# Designing a minibinder for a Clostridium Lar family protein

The target is a Lar family restriction alleviation protein from Clostridium, possibly one domain of it.

Target sequence: MIWIECIKSIASTGKAGKCPYCGNINTDYAHVKVDNENGYLDVWCNECKKMGHISRVRINKEIKNVINLDEVHKVIPKYEITY

Starting binder, 94 residues: NLSLEEKVKIVKKNFHKFNEDEEFAKFLEKVMEELAESGEEDHLEELIDFIQFAAQYSKKRAKRLVKKVLKKAPKRREEIEELLKDYGFKFLLQ

Here is the predicted structure of the unmutated complex.
Amino acid sequence: MIWIECIKSIASTGKAGKCPYCGNINTDYAHVKVDNENGYLDVWCNECKKMGHISRVRINKEIKNVINLDEVHKVIPKYEITY
Amino acid sequence: NLSLEEKVKIVKKNFHKFNEDEEFAKFLEKVMEELAESGEEDHLEELIDFIQFAAQYSKKRAKRLVKKVLKKAPKRREEIEELLKDYGFKFLLQ
Repeated sequence: MIWIECIKSIASTGKAGKCPYCGNINTDYAHVKVDNENGYLDVWCNECKKMGHISRVRINKEIKNVINLDEVHKVIPKYEITY
Repeated sequence: NLSLEEKVKIVKKNFHKFNEDEEFAKFLEKVMEELAESGEEDHLEELIDFIQFAAQYSKKRAKRLVKKVLKKAPKRREEIEELLKDYGFKFLLQ
């Protein structure tokens, strides 16, 4: 999982940190709420235009930067998906 | 001849074209049908990821894809439906 350091950074600091491909900090993320308890996490780099997708994320009060599925088109760019 | 794994890599690299490239959309549908017919756990997980990605672009198109996939792989219908429910995508079954 090449995005693992970004995931750790999100959990500890609330920021995605450095891109695993280019090292640039122009990165972002969003947790997507699909229903009351379930969602996923997308993390991306705006320089490389690559993104990671993490399935089966539990959505609770401690999860930062949560959007609804209806908001995805406004927030999440359509970048190349990598793992 | 491309393996299923090679087809999956092509889908992942080009998924951003989903709403704009009808040839890609047809290719994606066929790959999803192959994943569903395989029935291997890893392939079903990949199928669910592709459904999630499609729903990011269009809930309507994602529903249509789910219907086609379930029709093509009737032996896996219950497994796929249960996975969709577990991921919170029950609404795609309506």

Nothing here was measured in a binding experiment; every structure and outcome is a computed prediction.

## Mutant 1

Q: Would K13->R, D49->N and F53->G together be predicted to mature the binder's affinity?

A: No, they are predicted to erode it. Neither this mutant nor its parent, the starting design, docks convincingly, so contacts cannot say why. Helix 1 keeps its positive charge, while helix 3 loses an acid and trades an aromatic ring for glycine, which tends to loosen helices.

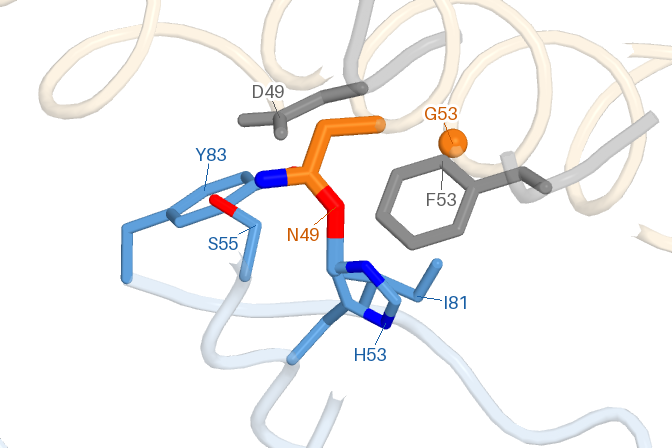
D49->N and F53->G near target H53, S55, I81 and Y83, with old side chains gray, new ones orange and target residues blue. Here and below, any dashes link polar atoms that lie close in one sampled model; the text goes by what most predictions agree on, which may be fewer bonds.

## Mutant 2

Q: Do G88->Y and F89->R help or hurt predicted binding?

A: They hurt. A binder loop gains a bulky ring, and the adjoining helix 6 swaps a hydrophobic residue for a charged one. Either could be costly, but there is no reliable pose to consult.

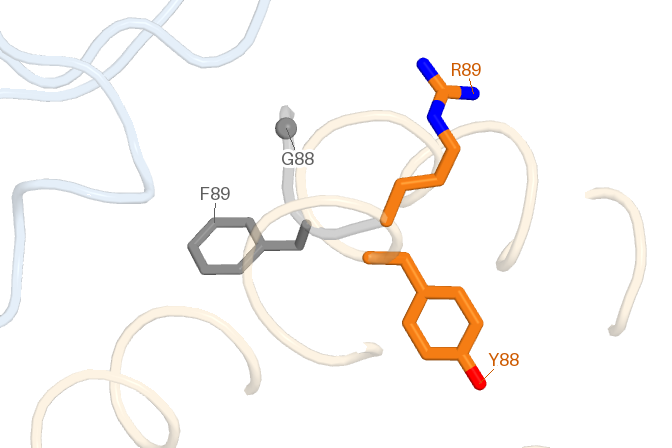
G88->Y and F89->R, with the old binder overlaid on the new pose and no target residue close enough to show.

## Mutant 3

Q: What is the impact of G88->A on modelled binding strength?

A: It is essentially unaffected. The binder's loop seems to tolerate an added methyl group, but docking remains uncertain and the change is not kept.

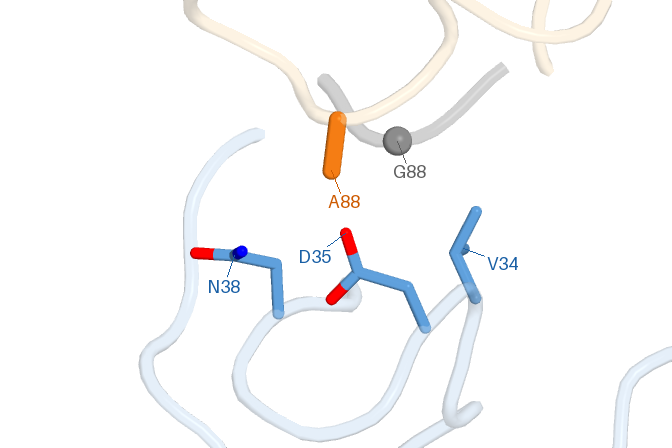
G88->A with target V34, D35 and N38.

## Mutant 4

Q: How should the mutant with D49->E, K67->Q and Y87->K rank against the parent in predicted binding?

A: Below it. Binder helix 3 gets a longer acid, helix 4 loses a charge, and helix 5 exchanges a ring for lysine. With placement unresolved before and after, we cannot single out a cause.

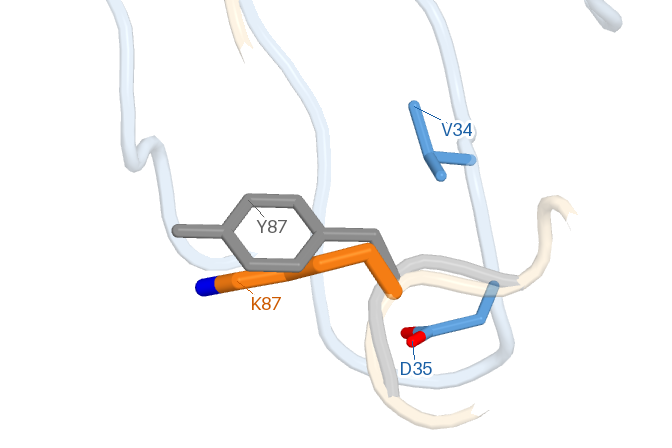
Y87->K near target V34 and D35, with the old binder overlaid on the new pose.

## Mutant 5

Q: Is binding expected to get worse or better with F15->L?

A: Worse, most likely. Leucine keeps this position in binder helix 1 hydrophobic but is smaller and not aromatic. The ring's shape may matter, though no dependable contacts support that guess.

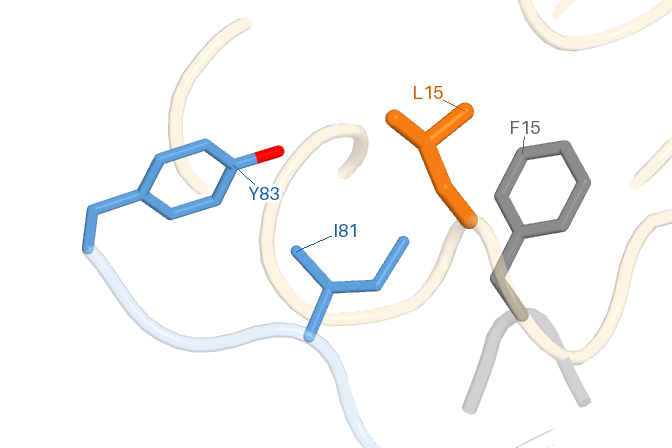
F15->L with target I81 and Y83.

## Mutant 6

Q: Would K13->E count as an affinity-maturing change in the prediction?

A: No, predicted affinity stays about flat. Reversing this charge in binder helix 1 leaves docking unsettled, and suggests that the parent does not depend on a positive charge here. The change is dropped.

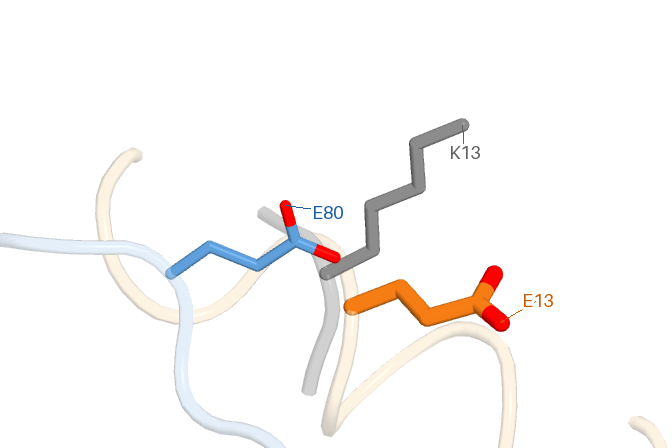
K13->E beside target E80.

## Mutant 7

Q: Does K13->M help or hurt modelled binding?

A: It hurts. Since glutamate is tolerated here and methionine is not, this binder position may prefer a polar side chain. That is only an inference, as the pose remains uncertain.

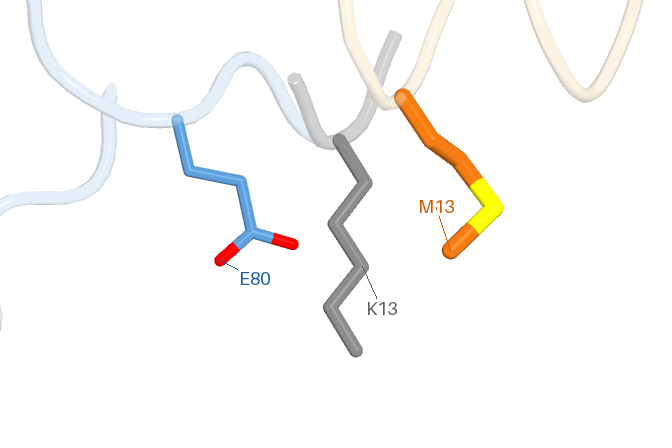
K13->M beside target E80.

## Mutant 8

Q: What does Q56->M do to the binder's predicted binding strength?

A: It decreases it. Methionine preserves roughly the length of this helix 3 side chain while removing its amide. Neither version has trustworthy contacts to explain the drop.

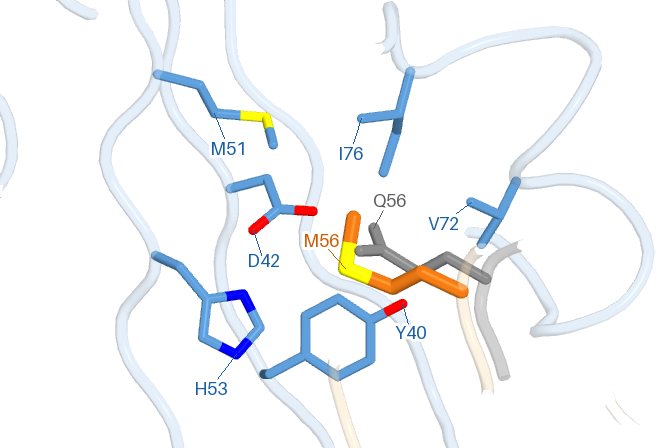
Q56->M among target Y40, D42, M51, H53, V72 and I76.

## Mutant 9

Q: Where should F15->H, Q52->F and G88->L together rank against the parent in computed binding?

A: Below it, again without a credible pose. This is another loss involving replacement of binder F15, but the new ring in helix 3 or the bulkier loop could equally be responsible.

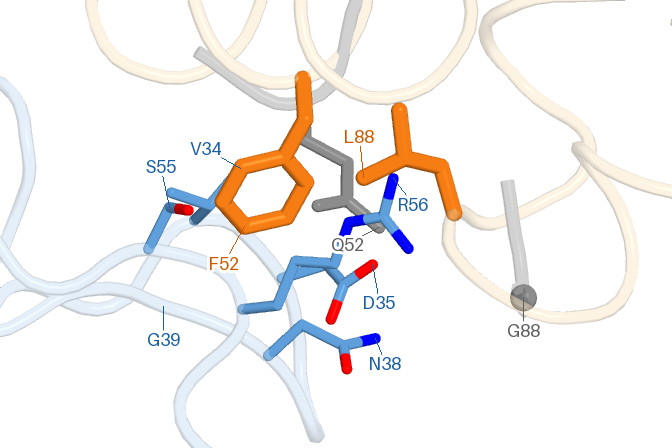
Q52->F and G88->L with target V34, D35, N38, S55 and R56, the old binder overlaid on the new pose.

## Mutant 10

Q: Should we expect worse or better binding with N19->V, E79->A and F89->L?

A: Most likely neither. Binder helices 1 and 5 each lose a polar side chain, while position 89 stays hydrophobic. Docking is still unresolved, and the changes could be harmless or could cancel out. None is kept.

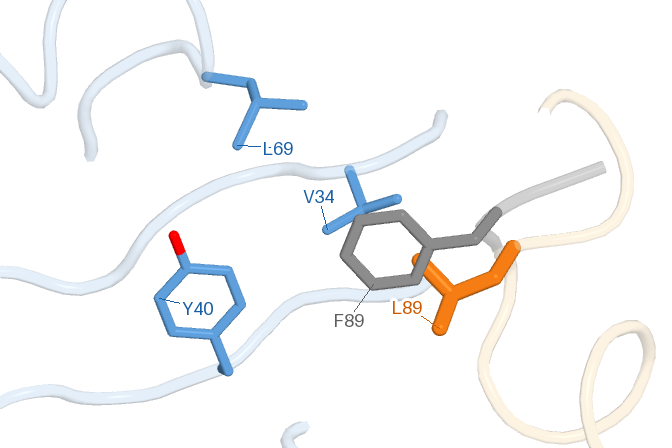
F89->L with target V34, Y40 and L69.

## Mutant 11

Q: Would D49->F with K59->E be expected to mature affinity?

A: No, the pair is predicted to erode it. An acid in binder helix 3 turns aromatic and a charge in helix 4 is reversed, with no firm pose either way. Every replacement of D49 so far accompanies a loss, but always alongside other changes.

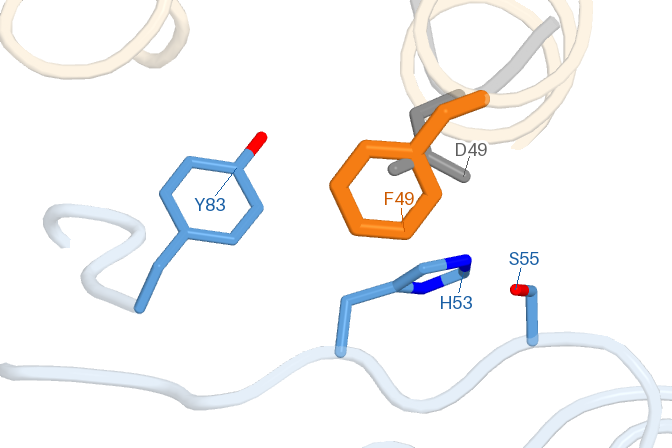
D49->F with target H53, S55 and Y83.

## Mutant 12

Q: Does F91->S help or hurt in the prediction?

A: It hurts. A small hydroxyl side chain replaces a large hydrophobic one in binder helix 6. Lost packing is plausible, but the uncertain docking leaves open whether that would be within the binder or against the target.

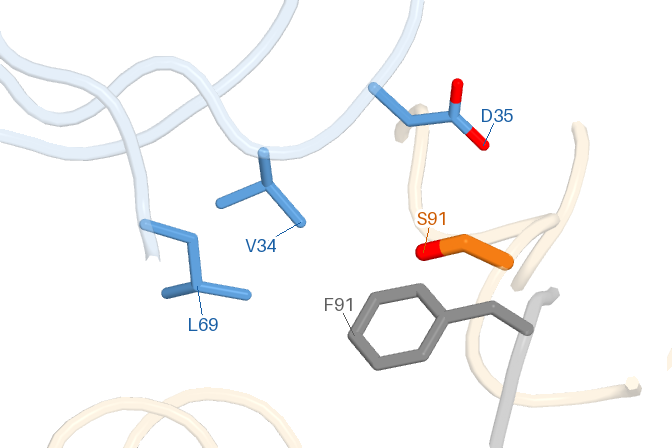
F91->S with target V34, D35 and L69.

## Mutant 13

Q: How do K13->E, D49->N and Q52->F affect expected binding strength?

A: It decreases, and no clear pose emerges. K13->E alone makes little difference, so suspicion falls on the two changes in binder helix 3. The starting design remains the parent.

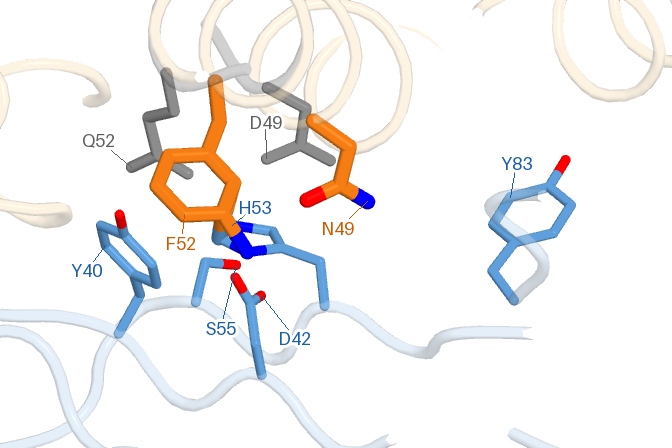
Q52->F and D49->N with target Y40, D42, H53, S55 and Y83.

## Mutant 14

Q: How should Y57->D rank against the parent in predicted binding?

A: Above it. With tyrosine at this position in helix 3, the binder has no settled placement. With aspartate it docks, and D57 forms a salt bridge to K78 in the target's C-terminal loop.

Tyrosine offers a lysine no full opposite charge, whereas aspartate does. That pairing probably helps select one orientation, although removing the bulky ring may also contribute. This mutant becomes the parent.

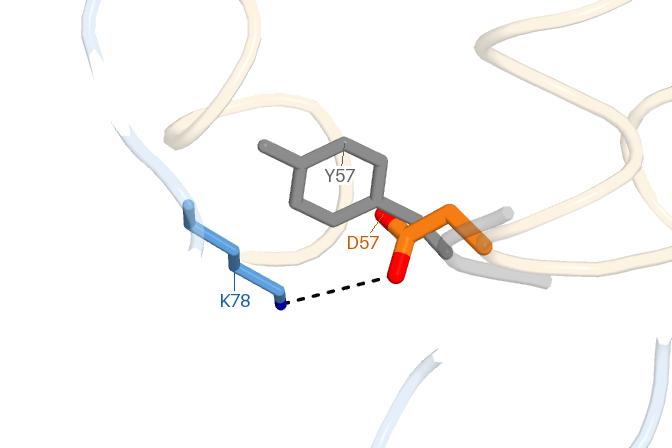
Y57->D with target K78.

## Mutant 15

Q: Is modelled binding worse or better with Q52->H and Y87->L?

A: Much worse, most likely. In the parent, Q52 in binder helix 3 lies against target H53 and S55, hydrogen bonding to H53 and to the backbone of S55. Binder Y87, in helix 5, rests against the target loop at S55 and R56. The mutant loses its reliable pose altogether.

Histidine may be unable to reproduce the reach and bonding geometry of glutamine, and leucine lacks tyrosine's flat face. Both changes affect the same target patch, so we cannot divide the blame. Neither is kept.

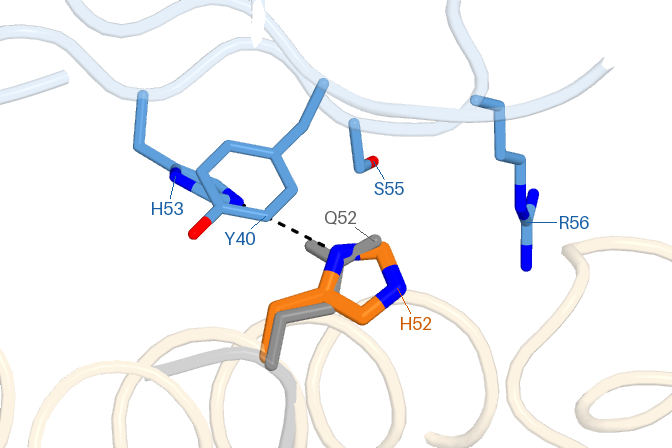
Q52->H with target Y40, H53, S55 and R56.

## Mutant 16

Q: Would H16->W be considered affinity-maturing in the prediction?

A: Yes, predicted affinity rises by a large margin. In binder helix 1, H16 packs only against target K78. W16 keeps that contact, reaches target I81 and hydrogen bonds to the backbone of target Y79.

The larger indole seems well suited to this loop, offering a broad surface for the lysine's carbon chain and the isoleucine, plus an NH that can donate a hydrogen bond. Other contacts appear too: binder K12 meets target I81, binder E46 hydrogen bonds to target Y83, and binder D49 settles against target H53. This suggests that the whole binder seats better. W16 joins D57 in the parent.

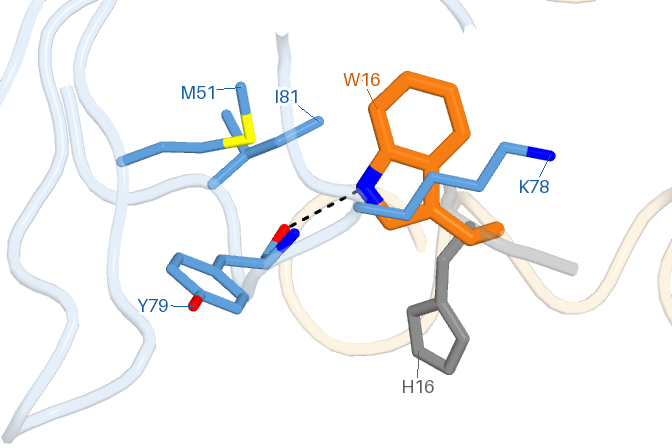
H16->W with target M51, K78, Y79 and I81.

## Mutant 17

Q: Do K12->Y, Q56->G and F89->W help or hurt predicted binding?

A: They help. In binder helix 1, Y12 retains the lysine's backbone-to-backbone hydrogen bond with target I81 and its packing against I81 and Y83, now using an aromatic surface. In helix 6, W89 covers target V34 and Y40, as phenylalanine does, and extends to target L69.

There are losses too. Binder Q56 hydrogen bonds to target Y40 and D42 and packs against Y40 and V72, whereas G56 only grazes target Y40, L69, V72 and H73. Binder D49 also loses a hydrogen bond to target Y83.

Broader aromatic packing may outweigh these losses, or glycine may relieve crowding, which would fit the earlier setback with methionine. No change is tested alone, so the credit is shared, and all three are carried forward.

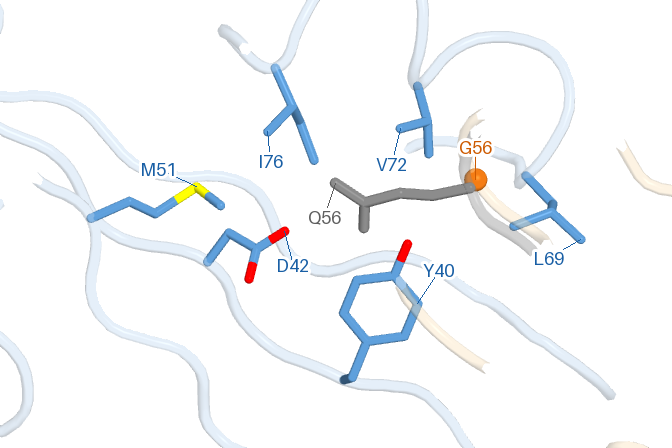
Q56->G with target Y40, D42, M51, L69, V72 and I76.

## Mutant 18

Q: What is the impact of E23->K and E40->D on computed binding strength?

A: It increases. Binder position 23 lies in helix 2 and position 40 in a loop, and neither touches the target consistently, before or after. Contacts therefore do not explain the gain. An effect on overall charge or on the binder's own fold is possible. Both changes are kept.

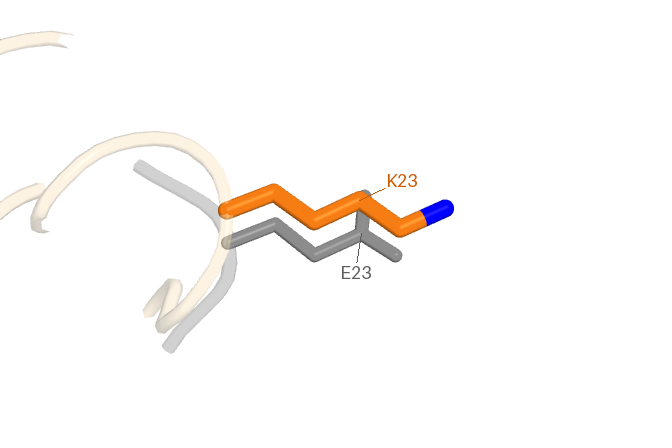
E23->K, with no target residue near enough to show.

## What this target wants from a binder

The best design is mutant 18, which carries K12->Y, H16->W, E23->K, E40->D, Q56->G, Y57->D and F89->W. It has a confidently modelled interface and is predicted to bind far better than the start.

Its sequence: NLSLEEKVKIVYKNFWKFNEDEKFAKFLEKVMEELAESGDEDHLEELIDFIQFAAGDSKKRAKRLVKKVLKKAPKRREEIEELLKDYGWKFLLQ

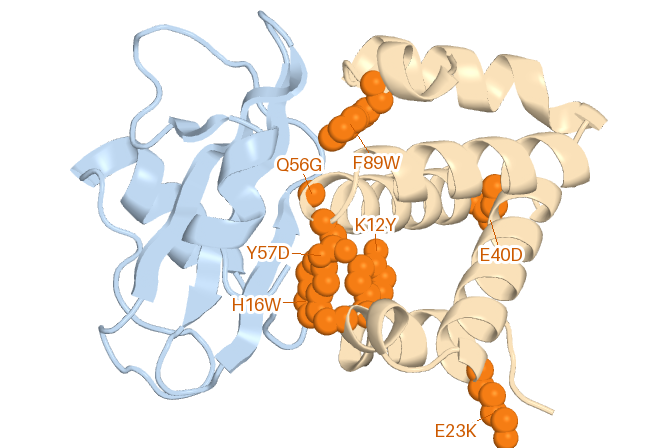
The whole final complex, with the target pale blue, the binder pale orange and side chains that differ from the start as orange spheres.

The predictions favor a firm hold on the target's C-terminal loop. The clearest evidence, from single changes, is for aspartate at binder position 57 to pair with target K78, and tryptophan at 16 to cover K78 and I81 and bond to the Y79 backbone. Binder Y12 and F53 add aromatic packing on target I81, and binder K13 lies against target E80.

Around target H53, S55 and R56, the predictions favor polar groups backed by rings. Binder Q52 and D49 supply hydrogen bonds, F53 rests on H53, Y87 lies against S55 and R56, and D86 makes a backbone hydrogen bond with R56. At the hydrophobic patch of target V34, Y40 and L69, they favor a large aromatic such as binder W89, with a glycine accepted at binder 56. Binder K59 packs on L69 and forms a salt bridge with target D70.

The predictions argue most strongly against replacing binder Q52 and Y87 together. Replacing D49 also accompanies losses, though it is never tested alone. Methionine at 13 or 56, leucine at 15 and serine at 91 each lower predicted binding in the starting design, where uncertain docking leaves the reasons open.